Designing a minibinder against DndE

The target is the DNA sulfur modification protein DndE from Bacillota, or possibly one domain of it: MIFRLRTSQKTMTIFTELQKKTNLKPFALSKIAIALSLKEDQDSLRFDTDTNGLDLNKQTITGKYDNLYKCLMEQHCGYHLTEEDYFPKYVKAHLDRGAVILHNEFRYAKDLISYLAGLEGAAI

The starting design is a 65-residue minibinder: MSKKIKKLLSVFLSILIEAASKPKKVDFSDKQKDLIEKFKNKLKAKKSSLDSDPDEIFEFILDDI

Its first helix lays Leu8, Phe12, Ile15 and Leu16 on a target surface that includes Ile32, Ala35 and Leu102. A loop follows the target from Gln75 to His80, the second helix covers target Tyr65, Leu68 and Cys71, and the third reaches target Leu24 to Lys31. All structures and binding outcomes here are computed, not measured. Each mutant is compared with the template, the best design so far.

1. Which is predicted to bind more strongly, F28R+D63L or the template? The binder's loop residue Phe28 rests on target Cys71, Glu74, Gln75 and His80, and its Asp63 on target Phe27. The template is predicted to be stronger. Leu63 still meets Phe27, but Arg28 has only a hydrogen bond to Gln75, so the lost aromatic packing is a plausible cost.

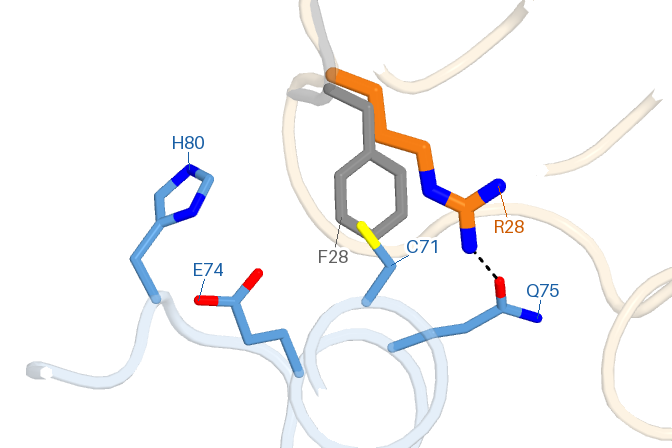
F28R beside target Cys71, Glu74, Gln75 and His80, with the old side chain gray, the new one orange and target residues blue. Here and below, any dashes link polar atoms that lie close in one sampled model; the text goes by what most predictions agree on, which may be fewer bonds.

2. Is K7N+E18S+I65L modelled as a stronger binder or a weaker one? In the binder's first helix, Lys7 touches target Ile113 and Glu18 pairs with target Lys39, while its terminal Ile65 grazes target Lys31, Tyr65 and Tyr69. Neither, by prediction: it is about equivalent. Asn7 keeps Ile113, Leu65 stays marginal and Ser18 has no steady partner, suggesting the salt bridge is dispensable.

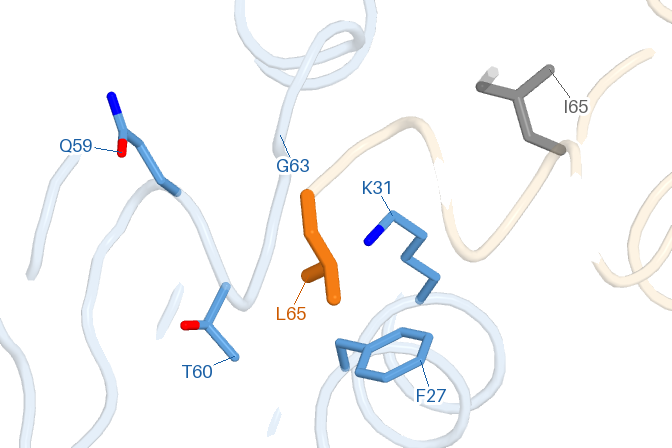
I65L near target Lys31, Gln59 and Thr60, with the old binder laid onto the new pose.

3. Might I15D+L16K+K47F be expected to bind more poorly? Binder Ile15 and Leu16 sit on target Ala35, and second-helix Lys47 forms a salt bridge with target Glu120. Yes, far poorer binding is expected. No reliable pose emerges. Placing charges against a nonpolar patch is probably costly, though losing the salt bridge may also count.

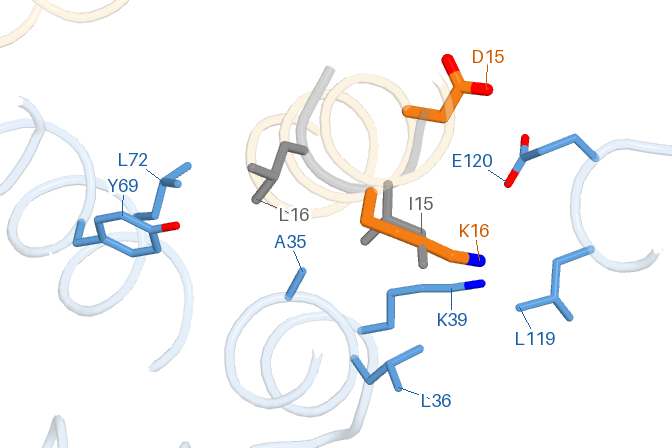
L16K and I15D near target Ala35, Leu36, Lys39 and Leu72.

4. Is V26Q+Q32V+L35W expected to keep, gain or lose binding? The binder's loop residue Val26 lies on target Gly78, Tyr79 and His80; in its second helix, Gln32 meets target Cys71, and Leu35 meets target Asn67 and Leu68. It is predicted to lose a great deal. The model cannot place it with confidence. Polar glutamine may suit the valine's site poorly, or tryptophan may crowd the helix.

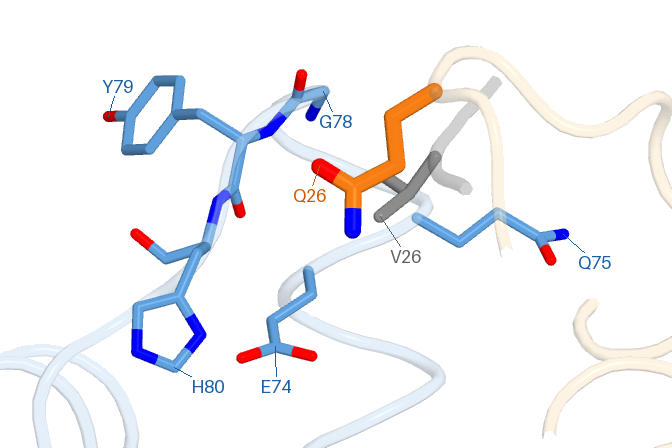
V26Q beside target Gly78, Tyr79 and His80.

5. With K3E+K25R, would the binder be predicted to hold on more firmly? Its Lys3 has no steady contact, while its loop residue Lys25 touches target Gly78 and hydrogen-bonds through its backbone to target Gln75. No, the modelled hold is about as firm as before. Glu3 stays free, and Arg25 adds hydrogen bonds to the backbone of Gln75 and His76, without evident net benefit.

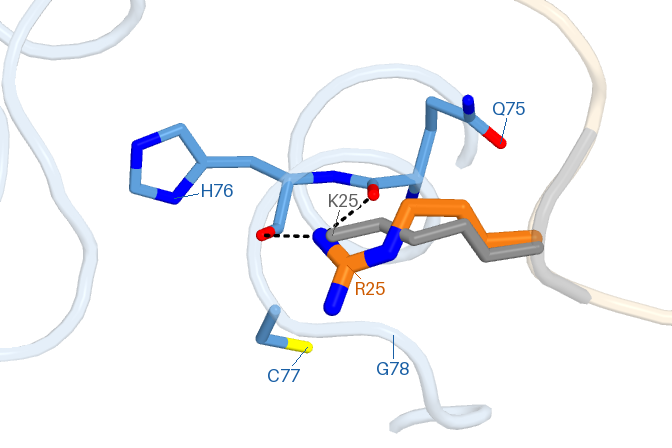
K25R beside target Gln75, His76 and Gly78.

6. What happens to computed binding with K4Q+I65L? Lys4, early in the binder's first helix, has no steady partner, and its Ile65 only brushes the target. Predicted binding stays put. Gln4 now touches target Ile113 and Leu65 target Lys31, but such peripheral contacts seem to add little.

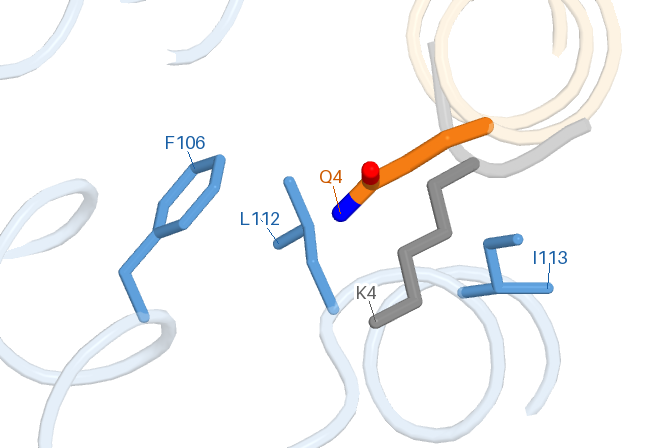
K4Q near target Phe106, Leu112 and Ile113.

7. How does K42M+D63W rank against the template? Lys42 in the binder's second helix packs against and hydrogen-bonds to target Tyr65, and binder Asp63 lies on target Phe27. They look equivalent in the predictions. Met42 keeps the packing without the hydrogen bond, and Trp63 stays on Phe27, so neither site appears to demand a charge.

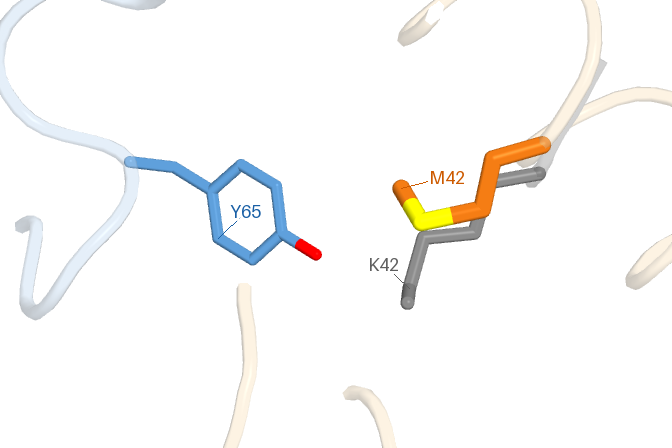
K42M beside target Tyr65.

8. Is the predicted binding of A20L+K25R better described as stronger or weaker? Ala20, in the binder's first helix, scarcely reaches target Leu72, and binder Lys25 lies by target Gln75 and Gly78. The mutant is a stronger binder by prediction, and becomes the template. Leu20 packs against Leu72, and Arg25 again bonds to the target backbone. Since K25R brought no gain alongside K3E, filling a hydrophobic gap is the likelier reason, though the substitutions may cooperate.

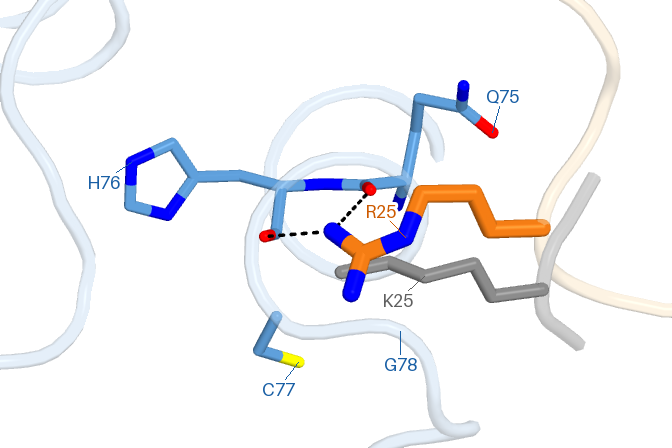
K25R with target Gln75, His76, Cys77 and Gly78.

9. Would K4M+I5K+F28S be expected to bind more poorly? In this template, binder Lys4 touches target Phe106 and bonds to its backbone, Ile5 rests on target Thr22, and Phe28 covers target Cys71, Glu74 and Gln75. Yes, poorer binding is expected. The pose shifts: Met4 moves to target Ile113, Lys5 loses contact, Ser28 only skims Gln75, and binder Leu8 leaves target Leu102 and Phe106. Both mutants that replace Phe28 fare worse, hinting that its ring matters.

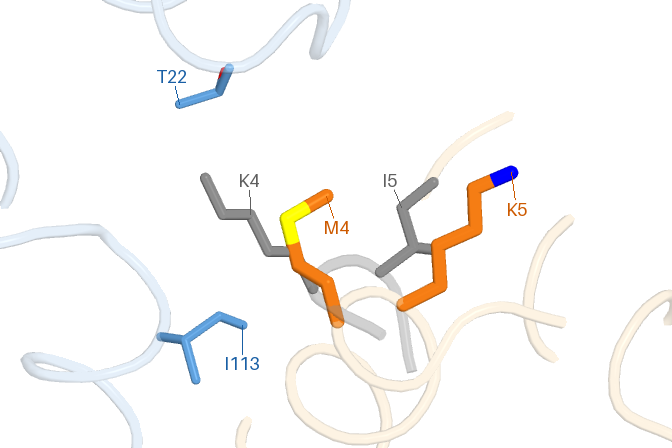
K4M and I5K near target Thr22 and Ile113, with the old binder laid onto the new pose.

10. Is K4Q+K24P+L62Q predicted to keep, gain or lose binding? Binder Lys4 sits on target Phe106, and loop residue Lys24 grazes target Gln75. Third-helix Leu62 packs against target Ala28 and Ile32, with a backbone bond to target Lys31. A gain is predicted, and this mutant is the new template. Gln4 meets target Leu112, Pro24 still grazes Gln75, and Gln62 lightly touches the target between Asn23 and Lys31. These contacts do not explain the gain, though proline may stiffen the loop.

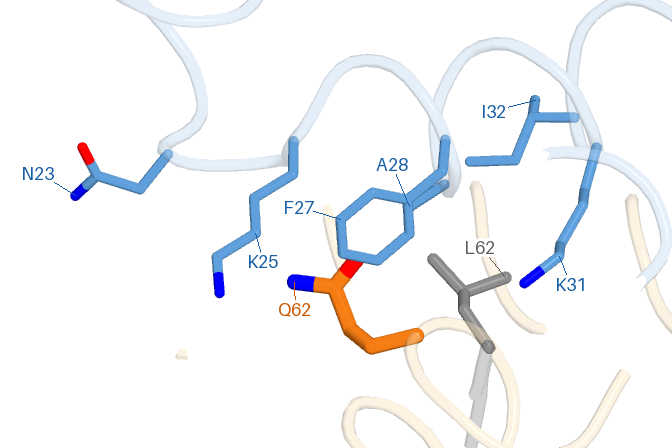
L62Q near target Asn23, Lys25, Ala28, Lys31 and Ile32.

11. Would S10D+S48A give a firmer modelled hold? Ser10 in the binder's first helix now hydrogen-bonds to target Glu120, while Ser48 in its second has no steady contact. Yes, the predicted hold is firmer, and both substitutions are carried forward. Neither new residue steadily touches the target, and binder Lys7 loses a salt bridge to Glu120, so the contacts offer no explanation. Alanine may stabilize the binder's own helix.

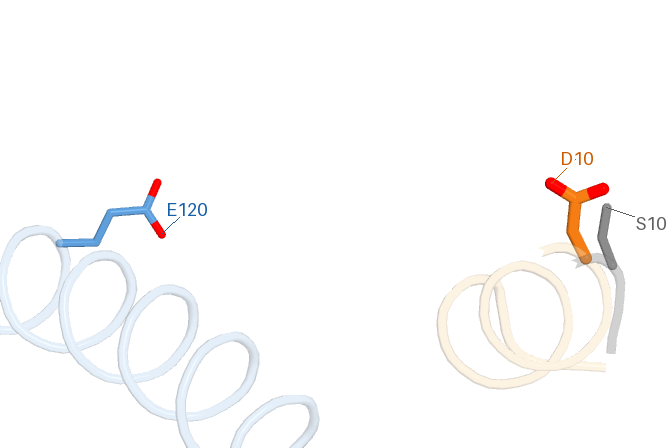
S10D near target Glu120.

12. What does I5V+I65L do to predicted binding? Binder Ile5 rests on target Thr22 and Phe106, and binder Ile65 makes a backbone hydrogen bond to target Lys31. Computed binding is about unchanged. Val5 keeps only Thr22, and Leu65 trades its bond for packing on target Tyr65. Both ends seem to tolerate conservative hydrophobic swaps.

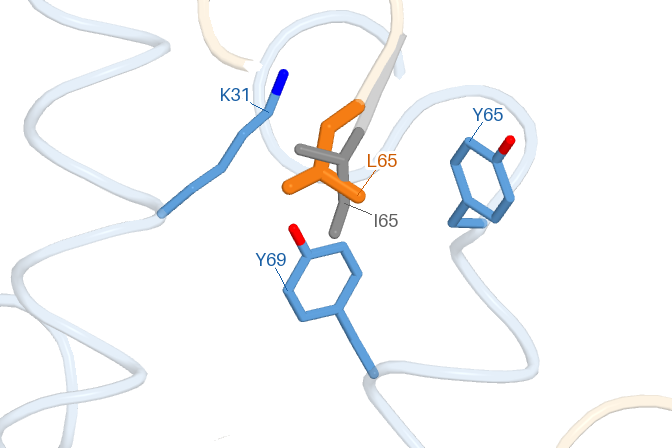
I65L near target Lys31, Tyr65 and Tyr69.

13. Between L16H+F39W+I65W and the template, which is expected to bind more strongly? Binder Leu16 sits on target Ala35, second-helix Phe39 on target Tyr65 and Leu68, and Ile65 by target Lys31. The template is predicted to be much stronger. His16 bonds to target Tyr69, Trp39 keeps the old partners, and Trp65 lies on Lys31 and Tyr65. However, binder Leu8 and Phe12 both lose contacts, as if the bulkier rings pry the first helix from its seat.

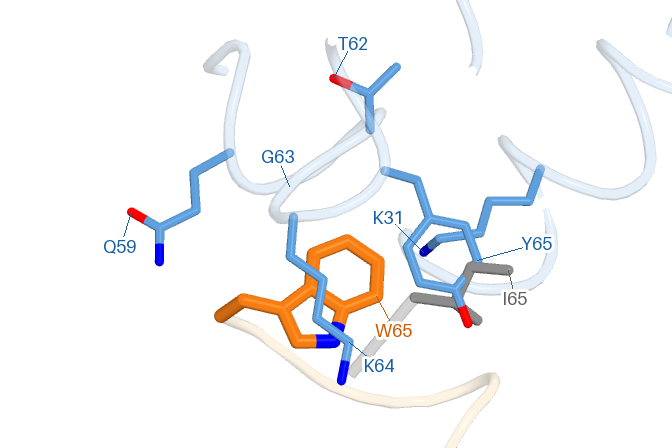
I65W near target Lys31, Gln59 and Tyr65, with the old binder laid onto the new pose.

14. Is R25K+I65L computed to be a stronger binder or a weaker one? Binder Arg25 lies on target Gln75 and Gly78 and bonds to the backbone of Gln75 and His76, while binder Ile65 bonds to target Lys31. A weaker one is predicted. Lys25 keeps the same contacts, and Leu65 moves to target Tyr65 as in mutant 12. The tolerance of I65L elsewhere suggests that arginine helps in this template, but the contacts do not show why.

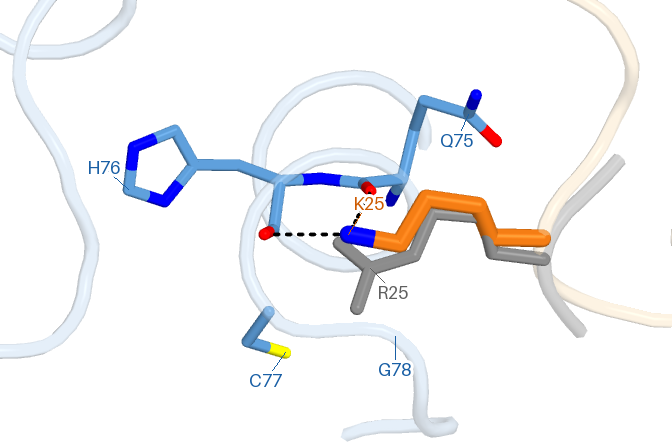
R25K beside target Gln75, His76 and Gly78.

15. Is V26H+I61E+I65Y predicted to bind more poorly? Binder Val26 nestles against target Glu74, Gly78, Tyr79 and His80, third-helix Ile61 touches target Ile32, and Ile65 bonds to target Lys31. Yes, much poorer binding is expected. The pose shifts: His26 loses Gly78, Glu61 leaves Ile32 and Tyr65 of the binder meets target Gln59. A charge facing hydrophobic Ile32 is a likely problem, and a polar residue at 26 may be another.

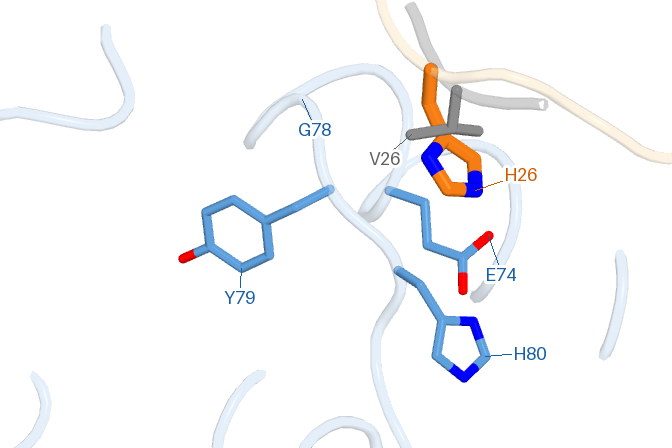
V26H beside target Glu74, Gly78, Tyr79 and His80.

16. Should L16G+F39L be expected to keep, gain or lose binding? Binder Leu16 covers target Ala35, and binder Phe39 covers target Tyr65 and Leu68. A large loss is predicted. Leu39 keeps both partners, but Gly16 has none, and binder Leu8 slips off target Ile32. Glycine probably leaves a hollow and loosens the helix. Together with the lysine and histidine mutants, this suggests that position 16 needs a nonpolar side chain of about leucine's size.

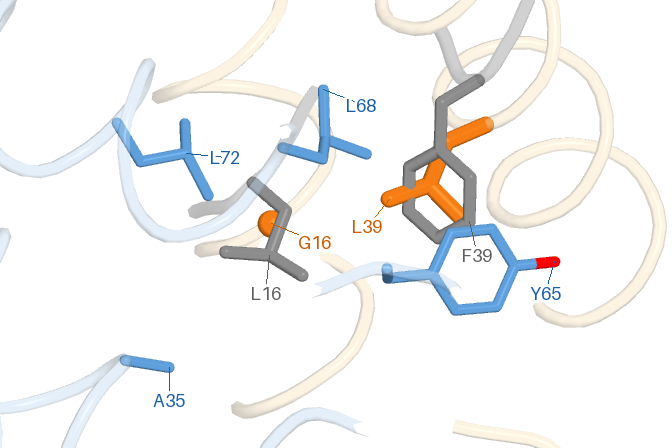
F39L and L16G near target Ala35, Tyr65, Leu68 and Leu72.

The best design is mutant 11, which carries K4Q+S10D+A20L+K24P+K25R+S48A+L62Q and is predicted to bind far better than the start: MSKQIKKLLDVFLSILIEALSKPPRVDFSDKQKDLIEKFKNKLKAKKASLDSDPDEIFEFIQDDI

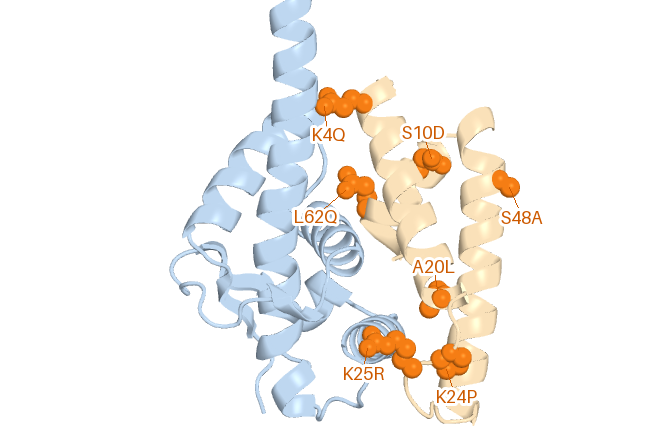
The whole final complex, with the target pale blue, the binder pale orange and side chains that differ from the start as orange spheres.

The predictions favor a nonpolar face on the binder's first helix: Leu8 and Phe12 against target Ile32, Ile15 and Leu16 over target Ala35, and Leu20 reaching target Leu68 and Leu72. In the other helices, they favor hydrophobic Leu35 and Phe39 on target Leu68, and Ile61 on target Ile32.

In the binder's loop, the favored side chains are compact Val26, aromatic Phe28 and probably Arg25, supported by backbone hydrogen bonds to target Gln75 and His80. Polar residues fit at the edge, where binder Gln62 bonds to the backbone of target Asn23 and Lys25 in the final model. The salt bridge to target Lys39 appears optional.

The predictions disfavor charges at binder positions 15, 16 and 61, glycine or histidine at 16, polar replacements at 26 and 28, and tryptophan at 35 or 39. Every mutant combines substitutions, so each of these single-position preferences remains an inference.